Minibinder design against a UDP-glycosyltransferase domain-containing protein

The starting design is a 91-residue helical minibinder that sits mainly against the C-terminal helix of its target, a UDP-glycosyltransferases domain-containing protein from the NPAAA clade.

Starting design: PSFAERILAQADRLRRVARRDDLSPETKSRRLGEVLLQIARLLADRKEREEDPEEVIEVGRSAGVLFLELAVRYGPSPYDQEILEALAPFN

Target: MILEHSSVGCFVTHCGAGSLTEGLINTCQMVLMPHLDSDHIINAKIMGRGLKVGVEVKKGQEDGLFTKESICEAVKTVMDDENEIGREVRTNHEKMRNLLLSHDFESSCVDGFCDKLQELVR

A model of the two together, with the target as the first chain:
């Protein structure tokens, strides 16, 4: 599924690899609402806390469930031009998108990185 | 072994695993993640010890990009949280 509409500006993802791939190379912002399995939860942490290229939806303290209000809060955070967290996330997303689109898919992102390691220690 | 020797050894490991075409995505993610974690820790330790870490910081940022590319291509690894922790100083 195409994860963006020009009028929406963001999309909510369950943090599967395919959905995250589309979100990273697209202009829409990511709202991270992982499925309740360890892989999707880890993916959400990577994107939201580690790389800060999306905003995680908060779970209810007592029931551990995502709510309409929590989803709306995450959307407002990532889309509000005046929100400091949102600005950071949108900036990081744009940088990451540009880097990913600039890489030769067949080559060898690993080879390019290894070249940088070799240059670092020359 | 020196920093250089450790980095070059891990770069060789990374290339060897990446070039395997007989591994499942899960196995590739695990093995690449393990090597990337070692590299991230070496870079983080080097950054902490140096006064002019510009080159180390740039390579650390590139490790973050590689981490994301591998996660997209092969899915998560068991080492992802540790990698993120080691790379945090480079964001």
């Amino acid at each position: 599924m195409i994860l963006e509409h020009s009028s929406v500006g963001c999309f909510v993802t369950h943090c599967g690899a395919g959905s995250l791939t589309e979100g990273l190379i697209n202009t829409c912002q990511m709202v991270l609402m992982p499925h309740l399995d360890s892989d999707h939860i880890i993916n959400a942490k990577i994107m939201g806390r580690g790389l800060k290229v999306g905003v995680e939806v908060k779970k209810g303290q007592e029931d551990g469930l995502f709510t309409k209000e929590s989803i709306c809060e995450a959307v407002k955070t990532v889309m509000d031009d005046e929100n400091e967290i949102g600005r950071e996330v949108r900036t990081n997303h744009e940088k990451m998108r540009n880097l990913l689109l600039s890489h030769d898919f067949e080559s060898s992102c690993v080879d390019g990185f290894c070249d940088k390691l070799q240059e670092l220690v020359r | 072994p020196s920093f250089a020797e450790r980095i070059l050894a891990q770069a060789d490991r990374l290339r060897r695993v990446a070039r395997r075409d007989d591994l499942s995505p899960e196995t590739k993610s695990r093995r690449l993640g393990e090597v990337l974690l070692q590299i991230a820790r070496l870079l983080a330790d080097r950054k902490e010890r140096e006064e002019d870490p510009e080159e180390v910081i740039e390579v650390g940022r590139s490790a973050g990009v590689l981490f994301l590319e591998l996660a997209v291509r092969y899915g998560p690894s068991p080492y992802d949280q540790e990698i993120l922790e080691a790379l945090a100083p480079f964001n």

The binder's first helix runs along target Val110, Cys114, Leu117 and Val121, with binder Arg15 and Arg19 forming salt bridges to the aspartates beside them. Its second and third helices cover target Phe113, and the third continues toward target Leu100, Met47 and Thr21. Every structure and outcome here is computed, and none rests on a binding measurement. Each variant is made from, and compared with, the best design so far, called the template.

Variant 1. L66V shortens a third-helix leucine that rests against target Cys109, Val110 and Phe113. Predicted binding is about the same, and the template stays. Val66 loses target Val110, while binder Leu36, Leu43 and Glu55 pick up contacts, which may compensate.

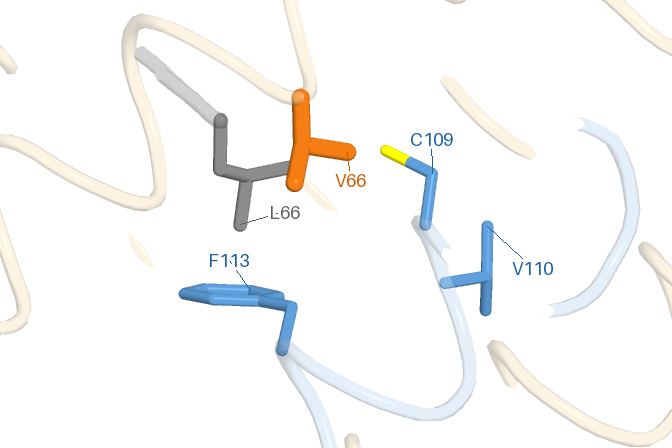
L66V beside target Cys109, Val110 and Phe113, with the old side chain gray, the new one orange and target residues blue. Only one of the repeated predictions is pictured each time, with dashes for its possible hydrogen bonds; only those that persist from model to model count as bonds in the text.

Variant 2. F67W enlarges a third-helix aromatic residue that has no lasting contact with the target. The mutation is predicted to make little difference and is not kept. Trp67 reaches target Ile46, but that contact alone apparently adds little.

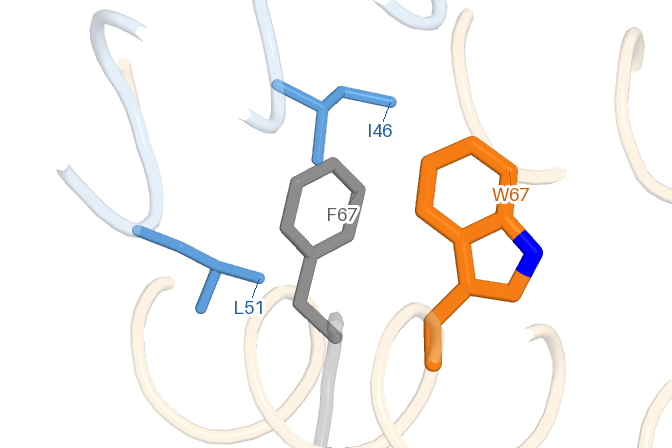
F67W with target Ile46 and Leu51.

Variant 3. L70V and V72A trim two third-helix residues: Leu70 grazes target Val110, and Val72 lies against target Thr21. The pair is predicted to improve binding and enters the template. Val70 meets target Phe105, as do binder Leu32 and Leu66, while Ala72 brushes target Ile25 and Leu100. Smaller side chains may let the helix settle toward Phe105, though neither mutation can be credited alone.

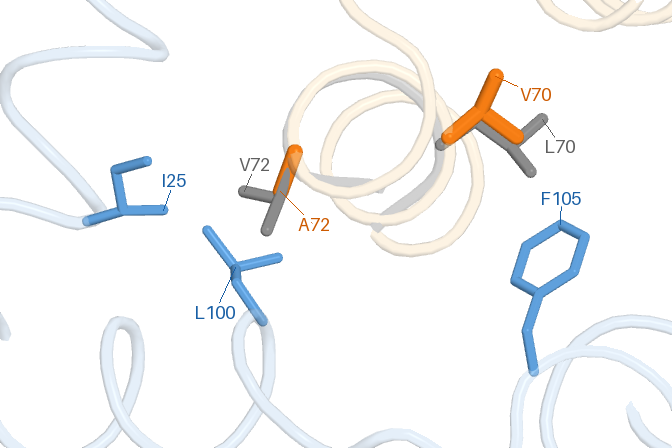
L70V and V72A with target Ile25, Leu100 and Phe105, the old binder superimposed on the new pose.

Variant 4. L43Q puts a polar amide in the second helix, where the leucine only skims target Leu120. This is predicted to impair binding, so Leu43 stays. Gln43 lightly touches target Leu117 and Leu120, and binder Phe3 loses its contact with the latter. Glutamine probably suits these nonpolar neighbors poorly, and may also disturb the binder's own packing.

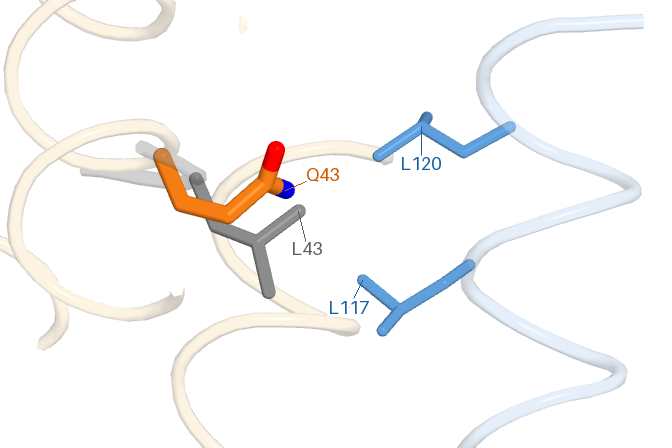
L43Q near target Leu117 and Leu120.

Variant 5. E69L removes the charge from a third-helix position lying against target Leu100, Phe105 and Cys109. Binding is predicted to improve, and the mutation is carried forward. Leu69 keeps all three partners and adds target Met96; nearby, binder Val65 gains target Leu51. The likely reason is that a carboxylate is costly to bury in this hydrophobic pocket, whereas leucine matches both its chemistry and its shape.

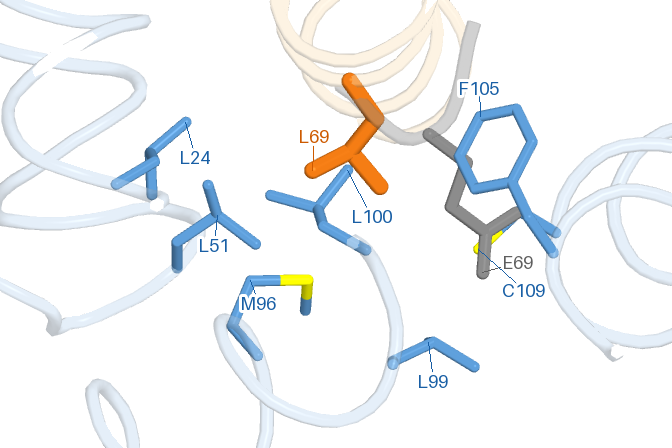
E69L among target Leu24, Leu51, Met96, Leu99, Leu100, Phe105 and Cys109.

Variant 6. E26A replaces a second-helix glutamate that makes no consistent target contact. The prediction is essentially unchanged, as is the template. Ala26 also stays clear of the target. A salt bridge appears between binder Lys28 and target Glu106, without evident benefit.

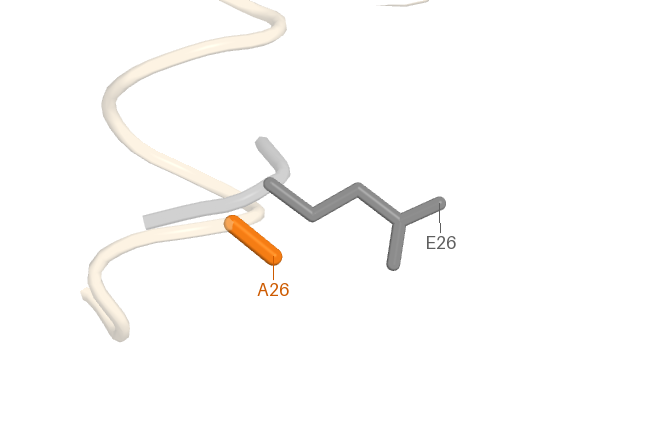
E26A, with no target residue close enough to be drawn.

Variant 7. L69I swaps in an isomer for the leucine that touches target Met96, Leu100, Phe105 and Cys109. The swap is predicted to impair binding and is dropped. Ile69 has the same partners, so the contacts do not explain the result. Branching closer to the backbone may fit the pocket or the helix less well, suggesting that hydrophobicity alone is not enough.

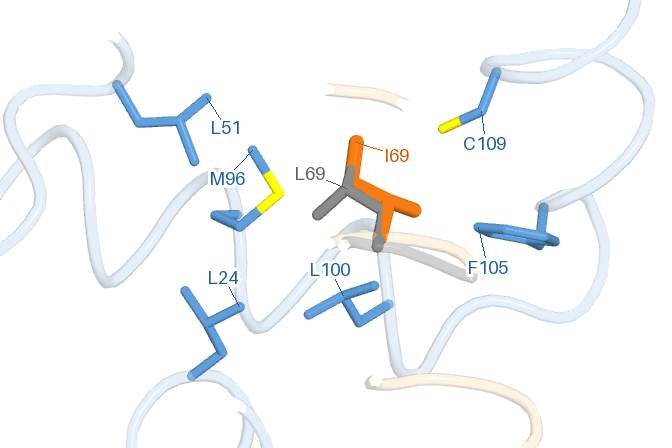
L69I among target Leu24, Leu51, Met96, Leu100, Phe105 and Cys109.

Variant 8. I7P and R15A both alter the first helix. Ile7 contacts target Leu117 and Val121; Arg15 pairs with target Asp111 and Asp115, leans on Cys114 and hydrogen-bonds to Gln118. Predicted binding holds roughly level, and neither mutation is adopted. Pro7 keeps both partners, but Ala15 forms none of the polar links, and binder Phe3 and Ala4 lose contact. Binder Arg46 gains a hydrogen bond to the backbone of target Leu120. Since proline usually disrupts helices, the tolerance is surprising; the lost interactions may simply contribute little.

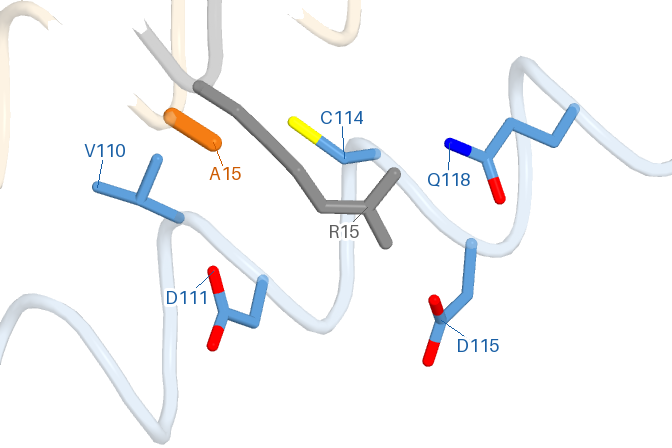
R15A with target Val110, Asp111, Cys114, Asp115 and Gln118.

Variant 9. F3Y adds a hydroxyl to the first-helix ring that sits against target Leu120 and Val121. No clear change in binding is predicted, and the template keeps Phe3. Tyr3 retains only Val121, while binder Arg46 and Val56 take up contact with Leu120, perhaps offsetting the loss.

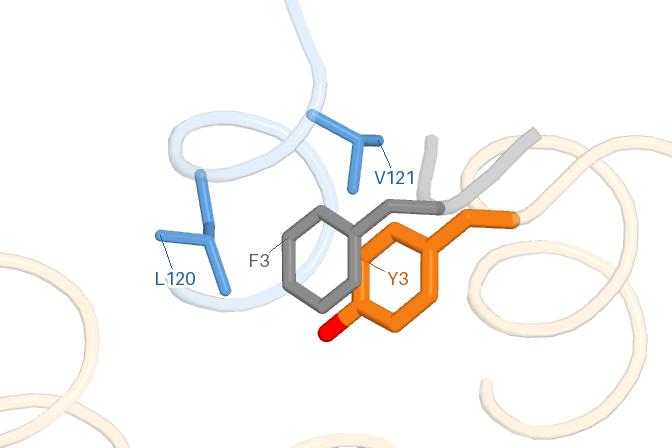
F3Y beside target Leu120 and Val121.

Variant 10. R73V replaces a third-helix arginine that hydrogen-bonds to the backbone of target Leu100 and Ser102, lies along Leu100 and Phe105, and forms a salt bridge with Glu106. The mutation is predicted to impair binding and is discarded. Val73 keeps only Phe105. Arginine probably matters because its long stem covers nonpolar surface while its charged tip satisfies backbone carbonyls and an acid. Binder Lys28 pairs with Glu106 instead, but does not make up the loss.

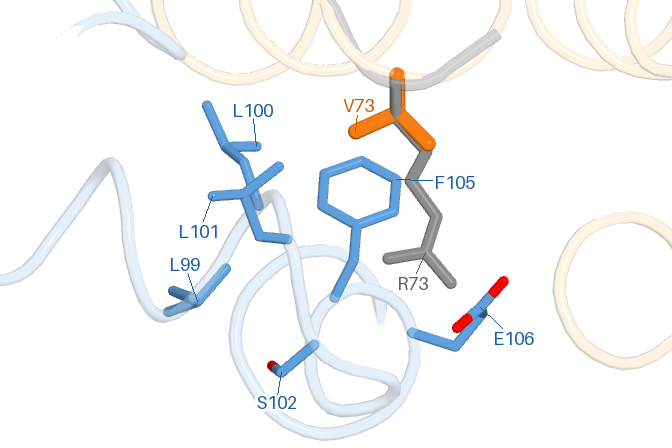
R73V with target Leu99, Leu100, Leu101, Ser102, Phe105 and Glu106.

Variant 11. A11I and I39Y enlarge residues in the first and second helices. Ala11 touches target Cys114 and Leu117, and Ile39 touches target Phe113 and Leu117. Together they leave predicted binding about where it was, so the template stands. Both keep their partners, and Ile11 gains target Gln118 as binder Leu8 loses it. The extra bulk seems mostly to redistribute contact.

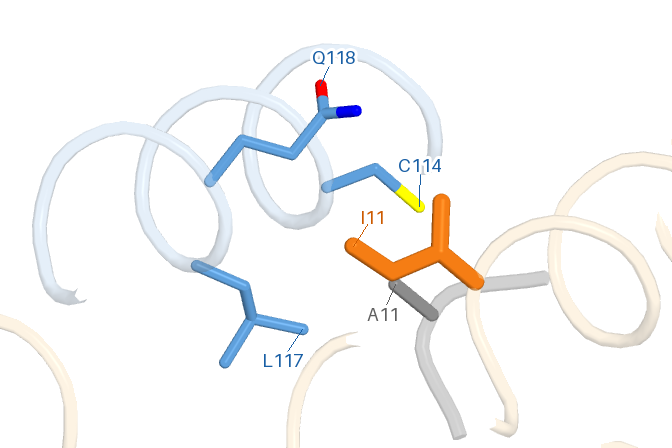
A11I beside target Cys114, Leu117 and Gln118.

Variant 12. A18F places a large ring in the first helix, where alanine sits against target Glu106 and Val110. It is predicted to impair binding, and Ala18 remains. Phe18 adds target Phe105, but binder Arg73 loses its salt bridge to Glu106, and binder Leu66 loses Val110. The ring likely crowds a spot that its neighbors already serve well.

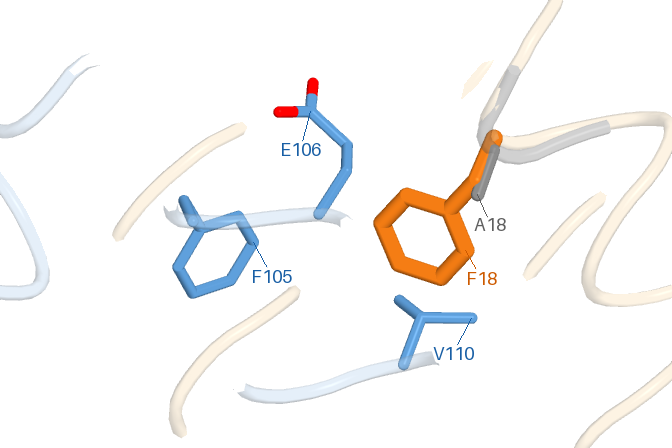
A18F with target Phe105, Glu106 and Val110.

Variant 13. Y74A removes a third-helix side chain that rests on target Phe105 and hydrogen-bonds to target Glu106. The expected effect is impaired binding, so the tyrosine is retained. Ala74 no longer engages the target, and binder Leu69 and Ala72 each lose a contact. Tyrosine appears to suit these adjoining target residues by offering a ring to one and a hydroxyl to the other.

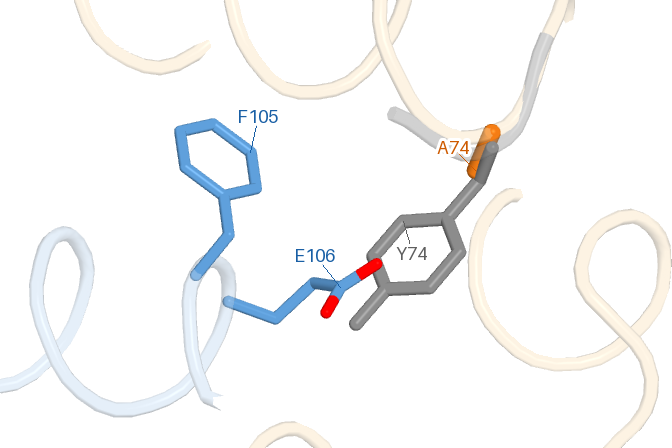
Y74A near target Phe105 and Glu106.

Variant 14. A18K and L36A change the first-helix alanine touching target Glu106 and Val110 and a second-helix leucine that grazes target Phe113. The combination is predicted to impair binding and is set aside. Lys18 forms a salt bridge with target Asp111, but binder Arg19 loses its own, and binder Leu14 loses Val110. Ala36 is out of contact. Crowding at position 18 would agree with A18F, although weaker binder packing from L36A could also be responsible.

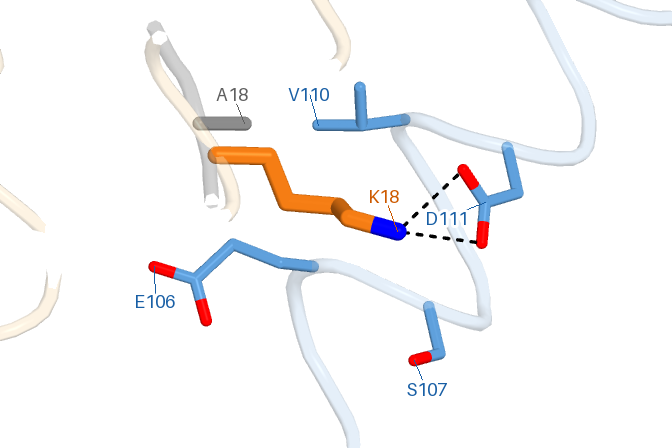
A18K with target Glu106, Ser107, Val110 and Asp111.

Variant 15. V65I adds one carbon to a third-helix valine that touches target Leu51. This is predicted to improve binding, and Ile65 joins the template. It keeps Leu51 and extends to target Gly50. Because glycine has no side chain, it probably leaves a shallow hollow that the longer residue fills.

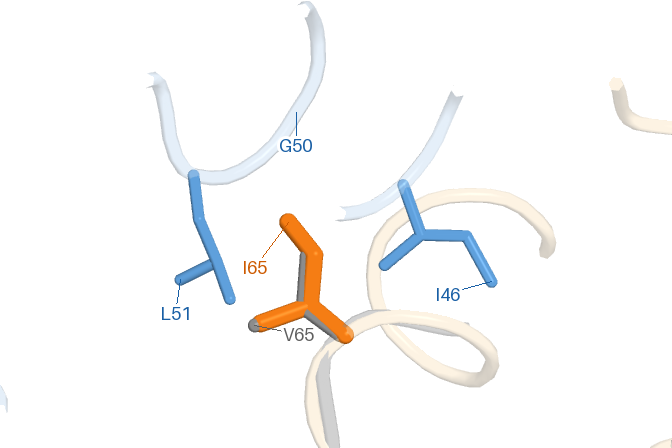
V65I beside target Ile46, Gly50 and Leu51.

Variant 16. A71F introduces a ring at a third-helix position in slight contact with target Thr21. Improved binding is predicted, and the mutation is kept. Phe71 lies against target Ala17, and binder Leu68 gains target Asn43. The ring seems to find open space beside a small target residue, extending the interface without displacing other contacts.

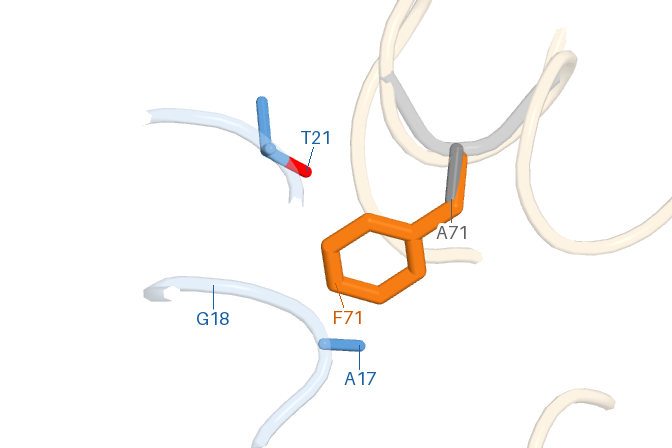
A71F with target Ala17, Gly18 and Thr21.

The best design overall carries V65I, E69L, L70V, A71F and V72A, all in the third helix. It is predicted to bind far better than the starting design, and its interface is modelled with confidence.

Final design: PSFAERILAQADRLRRVARRDDLSPETKSRRLGEVLLQIARLLADRKEREEDPEEVIEVGRSAGILFLLVFARYGPSPYDQEILEALAPFN

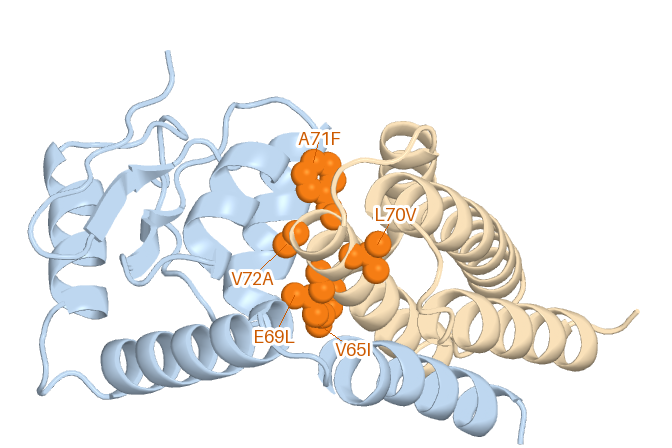
The final complex, with the target pale blue, the binder pale orange and side chains that differ from the start shown as orange spheres.

The predictions favor a binder that covers the nonpolar face of the target's C-terminal helix, here through Leu14, Ile39 and Leu66, and fits closely into the adjoining surface. The pocket of target Met96, Leu100, Phe105 and Cys109 prefers leucine at binder position 69 to glutamate or isoleucine. Isoleucine at 65 suits target Gly50 and Leu51, phenylalanine at 71 suits target Ala17, and valine at 70 with alanine at 72 is favored as a pair. Around target Phe105 and Glu106, binder Arg73 and Tyr74 combine nonpolar contact with polar bonds and are best retained.

The predictions argue against bulk at binder position 18, glutamine at 43, and shortening 73 or 74. The changes tried at 3, 7, 11, 15, 26, 39, 66 and 67 make little difference. Extra salt bridges offer no dependable predicted gain; the clearest single gains come from nonpolar side chains shaped to the space available.